User: This antibody Fv covers a surface of helix, loop and strand on a DUF2835 domain-containing protein from Thiohalophilus sp.

Target: MQQITFSLDLSGGQCEKYYAGRVRYVQVQSDDGRQVRFPARALLPYIGHDGVYGRFVLQLDAGNRLIALERLC

Starting Fv: VH: QVQLVQSGAEVKKPGSSVKVSCKASGYTFTSLYFNWVRQAPGQGLEWIGQISLYDGKTNYNAKFQGRVTITVDKSTTTAYMELSSLRSEDTAVYFCAGETSDAGTGAMFYWGQGTTVTVSS VL: DIQMTQSPSSLSASVGDRVTITCKASQDISNYLAWYQQKPGKAPKFLIYYAKLPAWGVPDRFSGSGSGTDFTLTISSLQPEDFATYFCQQIRSTPWTFGQGTKLEIK

Structure prediction before any mutation:
């Protein structure tokens, strides 16, 4: 199991592309500099009316499949 | 993955009270709102109220104000809903539902299994 | 309070049909609408966020549309497992309010 940490600071307007399904993946830069992609639908429980903000962890299996996306703060 | 597990079914007499619990598990929560929603037999969904795990702030549907108390125990990540002065029309399945957004949007991504409360004489 | 009105109250359709369910808000709620599916004896399952955004695990045949006061849930090719009751919910402001539900029956 691999854990990758990162920050999100996305306004409601920046989340709009996920509303229409035009962008199926979110791409972020991890704290250690890697470019990481995960399904946009995994973010939905954390999106508020003003967007999504905070610190997150991706938990991945040995094949780099998403196990969980969790908010840290 | 967030899981919500509720207490078991209750049979109550009119005029009494009921207290239903809802335990959240799955990971460490930094933001969680517990919502309580009921469904009378053959009917739709009716929101009762909510509580923030973070600050304990409640918001009640005015229909239930004065009869409902929602509380939370942070140490066990458990919410409680107590409804008093029960009537036969309070017979319903009571769901807890959770949301993990910072501000609470009403979008209820996680649901408990429901608790049947039957009020009969 | 914001009232949510669904139509139809019930609907019969065959496997493979395209099904639409409508939801009307009593005032402008922008895109602040959610859809839920509930099978008999089960808790509701979250389907659609912000009118159009499917949740994880929701099949591609489910789509949402609309803004303001008029919203539609579409199932593009009905499957046997889609037999359920569907609810809309405004997520604009408290008190959170739901439509009365649309029961979808498979012929």
């Amino acid at each position: 199991m691999q854990q990758i940490t990162f920050s999100l600071d996305l306004s409601g307007g920046q989340c709009e592309k996920y509303y229409a399904g035009r962008v199926r993946y979110v791409q972020v830069q991890s704290d250690d500099g890697r470019q990481v992609r995960f399904p946009a639908r995994a973010l939905l429980p954390y999106i508020g009316h003003d967007g999504v903000y905070g610190r997150f962890v991706l938990q991945l299996d040995a094949g780099n499949r998403l196990i969980a996306l969790e908010r840290l703060c | 993955q967030v899981q919500l597990v509720q207490s078991g079914a209750e049979v109550k007499k009119p005029g009494s009270s009921v207290k239903v619990s809802c335990k959240a598990s799955g990971y460490t929560f930094t933001s969680l709102y517990f919502n309580w929603v009921r469904q009378a037999p053959g009917q739709g969904l009716e929101w009762i109220g909510q509580i923030s795990l973070y600050d304990g702030k409640t918001n009640y549907n005015a229909k239930f104000q004065g009869r409902v108390t929602i509380t939370v125990d942070k140490s066990t990540t458990t919410a409680y809903m107590e409804l008093s002065s029960l009537r036969s029309e309070d017979t319903a399945v009571y769901f807890c539902a959770g949301e993990t957004s910072d501000a609470g949007t009403g979008a209820m991504f996680y649901w408990g299994q429901g608790t049947t409360v039957t009020v009969s004489s | 309070d914001i009232q949510m009105t669904q139509s139809p109250s019930s609907l019969s359709a065959s496997v493979g049909d395209r099904v639409t369910i409508t939801c009307k808000a009593s005032q402008d709620i922008s895109n602040y609408l959610a859809w839920y599916q509930q099978k008999p004896g089960k808790a509701p399952k979250f389907l659609i966020y912000y009118a159009k955004l499917p949740a994880w695990g929701v099949p591609d045949r489910f789509s949402g549309s609309g803004s303001g006061t008029d919203f539609t849930l579409t199932i593009s090719s009905l499957q046997p497992e889609d037999f359920a009751t569907y609810f809309c919910q405004q997520i604009r402001s408290t008190p959170w309010t739901f439509g009365q539900g649309t029961k979808l029956e498979i012929k």

What holds them together?

Model: All structures here are computed, as is every verdict on binding; nothing is measured. Numbering is sequential along each chain. HC and LC mark heavy- and light-chain residues, and unmarked residues are the target's.

HC CDR3 lies along Leu44, Pro45 and Tyr46. LC Tyr32, LC Tyr50 and LC Ile91 gather around His49, while LC CDR2 reaches the helical Tyr18, Tyr19 and Arg41. Each design is compared with the parent, the best so far.

User: What about HC Asp102 to Asn in CDR3, with LC Tyr49 to Pro in the framework?

Model: The pair brings a predicted gain and becomes the parent. HC Asp102 only grazes Tyr53 and Arg71, whereas the amide, both donor and acceptor, hydrogen-bonds to Arg71 and Tyr53's backbone. LC Pro49 keeps the tyrosine's contact with Leu44 but loses its packing and hydrogen bond with Ile47. Neither edit can be credited separately.

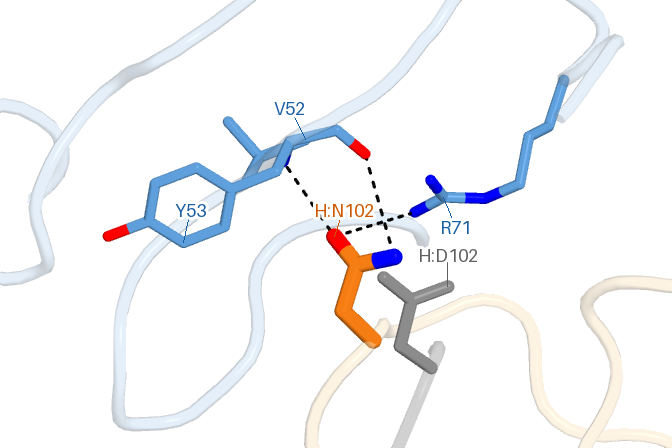
HC Asp102 to Asn near Val52, Tyr53 and Arg71, with the old side chain gray, the new orange and target residues blue. Here and below, any dashes link polar atoms that lie close in one sampled model; only those that persist from model to model count as bonds in the text.

User: And HC Thr28 to Glu, LC Asn31 to Ile and LC Pro54 to Tyr?

Model: This design scores far below the parent and has no reliable pose. In the parent, HC Thr28 rests against Arg71 and Leu72, LC Asn31 skims Tyr19, and LC Pro54's backbone hydrogen-bonds to Arg41. Any of the edits could be responsible.

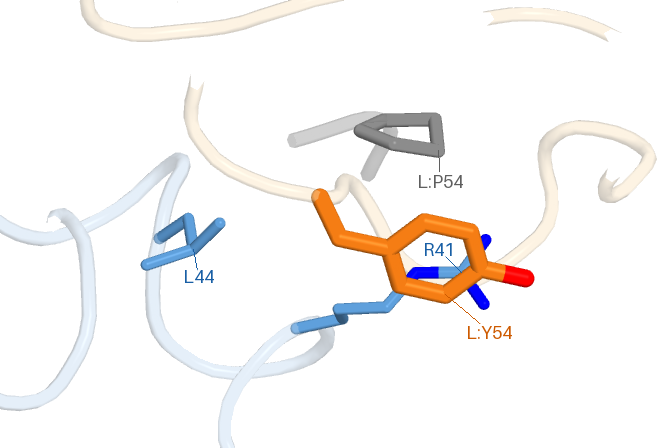
LC Pro54 to Tyr beside Arg41 and Leu44.

User: Within HC CDR3, what about Thr100 to Pro, Asn102 to Asp and Gly104 to Asn?

Model: They are computed to be unfavorable. HC Pro100 loses threonine's hydrogen bond to Pro45's backbone. HC Asp102 forms a salt bridge with Arg71 but releases Tyr53, and HC Asn104 finds no steady partner. The charge pairing may not repay those lost bonds.

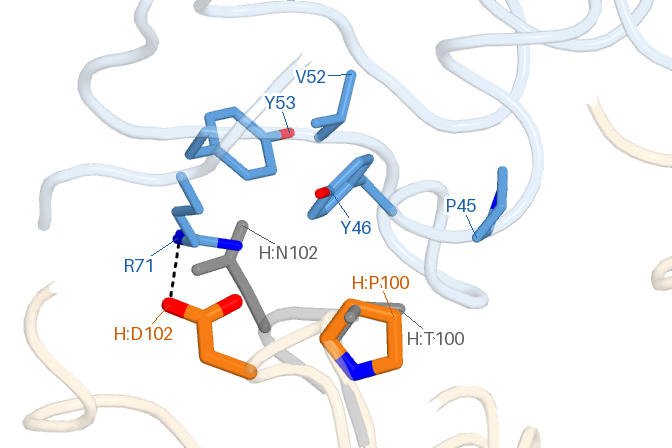
HC Thr100 to Pro and HC Asn102 to Asp near Pro45, Tyr46, Tyr53 and Arg71.

User: How do HC Ser101 to Tyr and LC Tyr50 to Phe fare?

Model: The predicted loss is large, and the pose uncertain. HC Ser101 sits close to Pro45 through Gly48, where a ring may not fit. LC Tyr50 touches Tyr19 and hydrogen-bonds to Ile47's backbone, and phenylalanine lacks its hydroxyl.

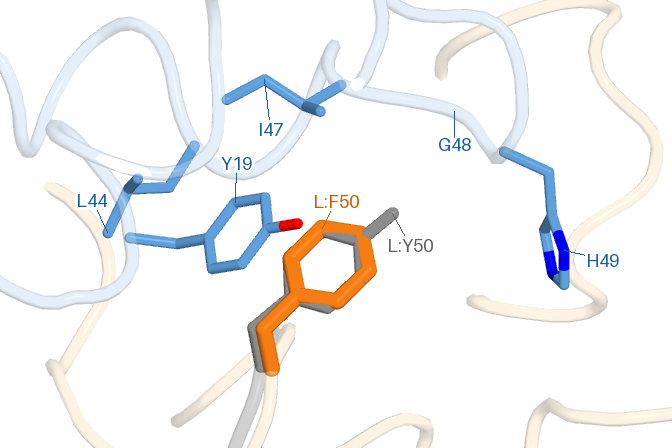
LC Tyr50 to Phe among Tyr19, Ile47, Gly48 and His49.

User: What of LC Leu53 to Trp, in CDR2?

Model: It underperforms badly in silico. Leucine touches Gly21, while the larger indole spreads over Tyr19, Ala20, Gly21 and Arg24. However, LC Phe46 leaves Pro45 and LC Trp56 loses its backbone bond with Arg41, suggesting that the ring displaces its neighbors in this parent.

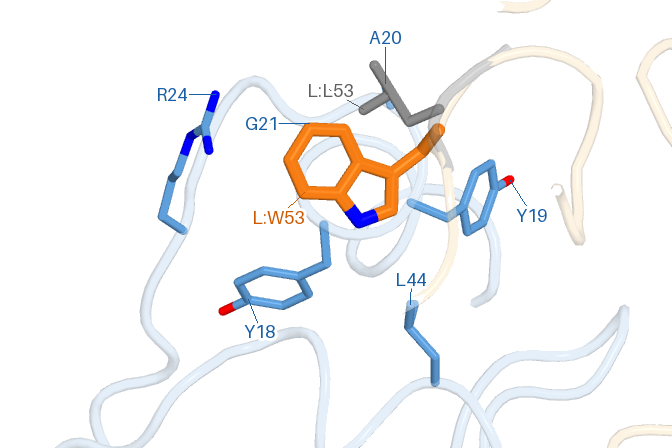
LC Leu53 to Trp near Tyr19, Ala20, Gly21 and Arg24.

User: Suppose HC Thr28 to Glu comes with LC Pro54 to Glu?

Model: Predicted binding is much weaker, with no trustworthy pose. Although the original residues contact Arg71 and Arg41 respectively, nearby arginines do not guarantee that acids will suit. Losing proline's rigidity might also unsettle LC CDR2.

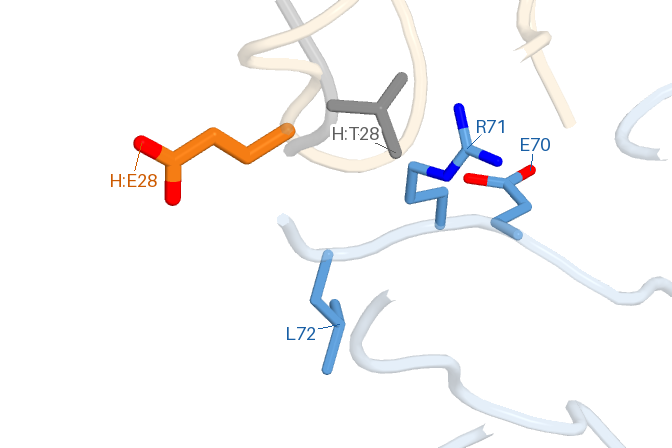
HC Thr28 to Glu beside Glu70, Arg71 and Leu72.

User: And HC Ser31 to Trp, in CDR1?

Model: It scores level with the parent, which stays. Tryptophan lies against Arg71 and Cys73, which serine only brushes, but the added contact brings no predicted benefit.

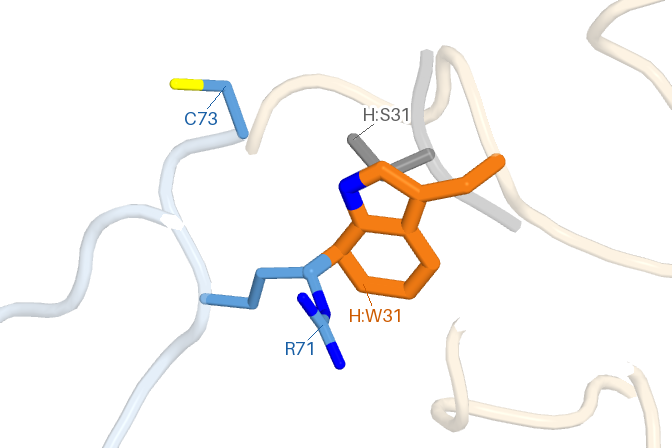
HC Ser31 to Trp beside Arg71 and Cys73.

User: What about HC Ser101 to Phe, HC Ala103 to Gly and LC Lys52 to Leu?

Model: The combination is computed to be strongly unfavorable, and cannot be placed reliably. A ring again replaces the small HC Ser101, glycine may loosen the loop near His49, and leucine cannot reproduce LC Lys52's hydrogen bond to Ala20's backbone.

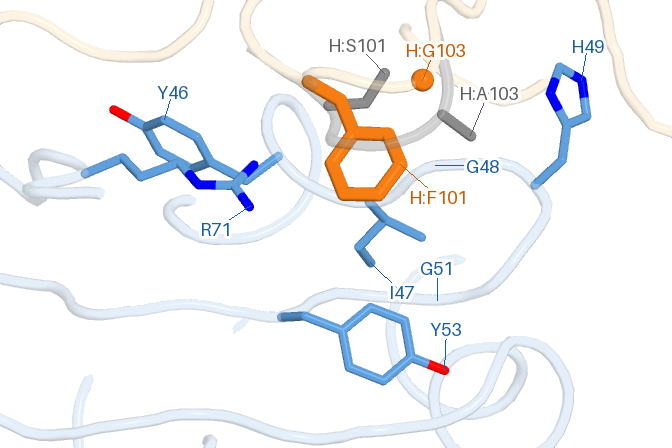
HC Ser101 to Phe and HC Ala103 to Gly near Tyr46, Gly48, His49 and Arg71.

User: Then LC Asn31 to Asp with LC Ala55 to Gly?

Model: These fall far below the parent's score, leaving the pose unresolved. LC Asn31 hardly reaches Tyr19, and LC Ala55 bonds to Arg41 through its backbone, which glycine could also do. Added charge or flexibility may matter.

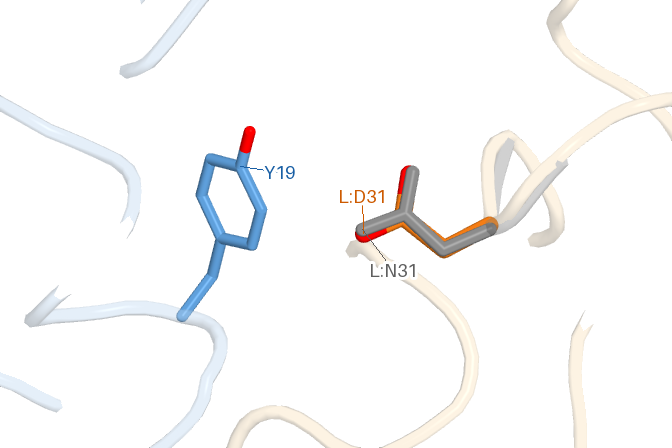
LC Asn31 to Asp near Tyr19.

User: How about LC Trp56 to Ser, with LC Ile91 to Leu in CDR3?

Model: A large predicted loss follows, without a dependable pose. LC Trp56 covers Pro39, Arg41, Ala42 and Leu66, a surface serine is too small to span. LC Ile91 bonds to His49 through its backbone, so leucine's effect is less clear.

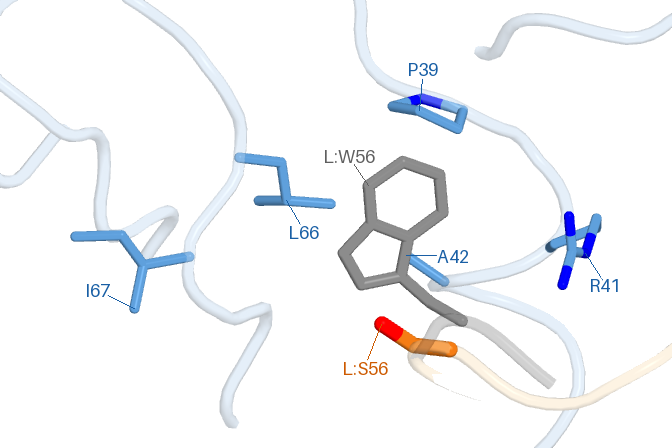
LC Trp56 to Ser near Pro39, Arg41, Ala42 and Leu66.

User: And HC Thr105 to Ser?

Model: Predicted binding is essentially unchanged, so the parent stays. Removing the methyl trades packing against Gly48 and His49 for a backbone hydrogen bond to His49, apparently an even exchange.

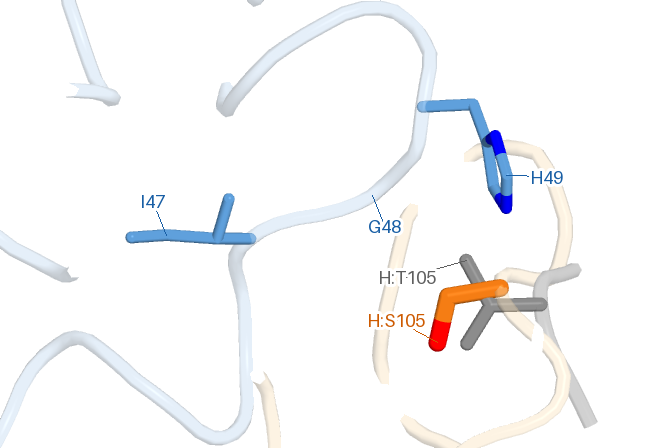
HC Thr105 to Ser beside Ile47, Gly48 and His49.

User: What does LC Asn31 to Ser do alone?

Model: It scores well below the parent. Both residues merely graze Tyr19, so local contacts do not explain this. Farther away, HC Thr100 loses its bond to Arg71 and HC Asn102 its bond to Tyr53, hinting at a shifted fit.

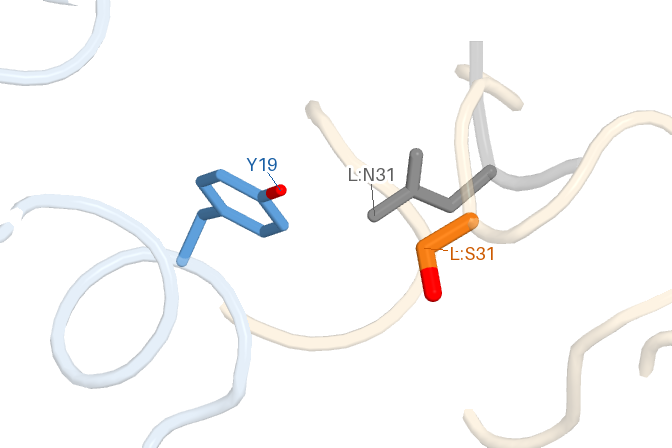
LC Asn31 to Ser near Tyr19.

User: And HC Phe29 to Trp, in CDR1?

Model: It outperforms the parent in silico and is carried forward. Neither ring touches the target steadily, so contacts offer no explanation; an effect on loop shape is possible.

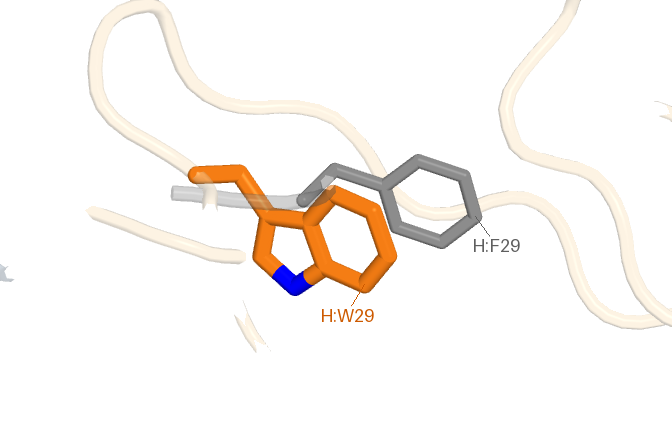
HC Phe29 to Trp, with no target residue close enough to draw.

User: What if HC Trp29, HC Thr100 and HC Ser101 all go to Ile?

Model: The design is predicted to bind far more weakly, with no credible pose. Isoleucine lacks the hydroxyl for HC Thr100's bond to Pro45, and may crowd the space around HC Ser101. The edit at HC 29 could also contribute.

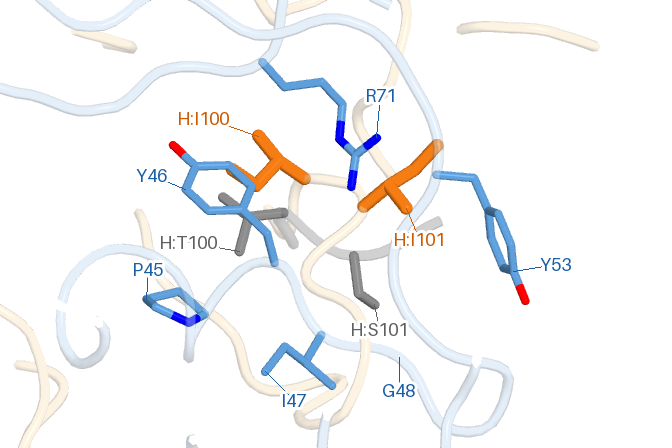
HC Thr100 to Ile and HC Ser101 to Ile near Pro45, Tyr46 and Arg71.

User: How about HC Tyr27 to Arg, in CDR1, with LC Ile91 to Thr?

Model: This pair is computed to be favorable and becomes the parent. Tyrosine's hydrogen bonds to Gln3 and Gln59 give way to arginine's salt bridge with Glu70 and packing against Val57 and Leu72. LC Thr91 keeps the backbone bond to His49. The charge pairing is a plausible cause, though not isolated.

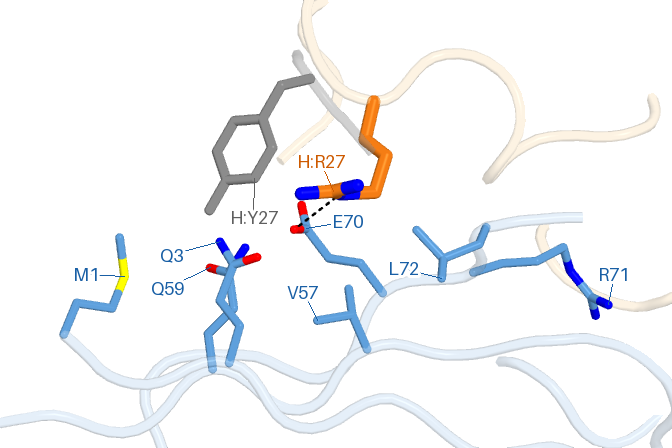
HC Tyr27 to Arg near Gln3, Val57, Gln59, Glu70 and Leu72.

User: And reverting LC Pro49 to Tyr and LC Thr91 to Ile?

Model: That gives a large predicted loss. LC Tyr49 regains its bond to Ile47's backbone and LC Ile91 leans on His49, but HC Arg27 leaves Val57 and LC Phe46 leaves Pro45. These shifts do not clearly explain so steep a drop.

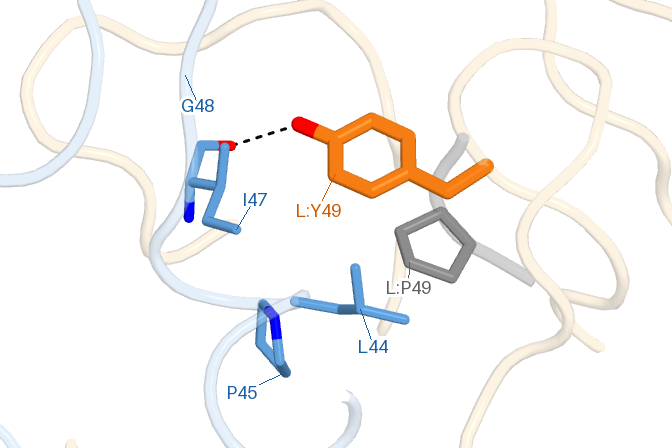
LC Pro49 to Tyr beside Leu44, Pro45, Ile47 and Gly48.

User: What about LC Pro49 to Tyr and LC Thr91 to Ile, together with LC Leu53 to Trp?

Model: The trio scores above the parent and is kept. Where leucine makes only glancing contact, LC Trp53 nestles against Tyr18, Tyr19, Ala40, Arg41, Leu44 and Ile47. LC Tyr49 engages Leu44 and Ile47, and LC Ile91 meets His49.

Tryptophan alone distinguishes this from the preceding design, yet it was unfavorable earlier, lying toward Gly21 and Arg24 in a parent with LC Pro49. LC Tyr49 may help seat it between the helices, although the HC has also changed since.

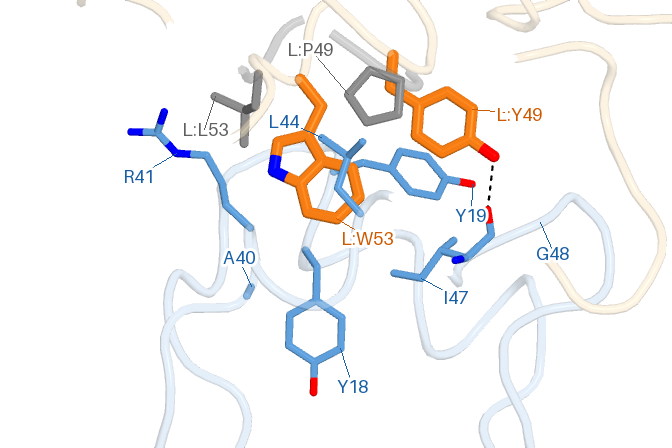
LC Leu53 to Trp and LC Pro49 to Tyr among Tyr18, Tyr19, Arg41, Leu44 and Ile47.

User: Which design is best overall?

Model: That last one, which scores far above the start and has a confidently predicted interface. It carries HC Tyr27 to Arg, HC Phe29 to Trp, HC Asp102 to Asn and LC Leu53 to Trp.

Final Fv: VH: QVQLVQSGAEVKKPGSSVKVSCKASGRTWTSLYFNWVRQAPGQGLEWIGQISLYDGKTNYNAKFQGRVTITVDKSTTTAYMELSSLRSEDTAVYFCAGETSNAGTGAMFYWGQGTTVTVSS VL: DIQMTQSPSSLSASVGDRVTITCKASQDISNYLAWYQQKPGKAPKFLIYYAKWPAWGVPDRFSGSGSGTDFTLTISSLQPEDFATYFCQQIRSTPWTFGQGTKLEIK

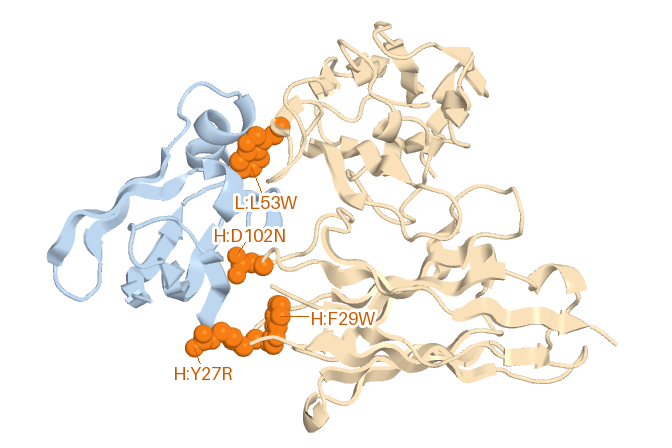
The final complex, with the target pale blue, the binder pale orange and side chains differing from the start as orange spheres.

User: So what does this target want from a binder?

Model: The predictions favor aromatic cover over its helices: LC Trp53 together with LC Tyr49 around Tyr19, Leu44 and Ile47, and LC Trp56 against Pro39 and Arg41. His49 suits the surrounding LC Tyr32, LC Tyr50 and LC Ile91. Small polar side chains at HC 100 and 101 suit the backbone around Pro45. Along the strands, the favored designs offer Tyr53 a neutral amide at HC 102 and Glu70 a positive charge at HC 27. Tryptophan is favored at HC 29 despite lacking steady contact.

The predictions argue against serine at LC 31, and against either LC Trp53 or the paired LC Tyr49 and LC Ile91 without the other. Bulk at HC 101, glutamate at HC 28 and replacing LC Pro54 or LC Trp56 also look best avoided, though that evidence comes only from combined edits.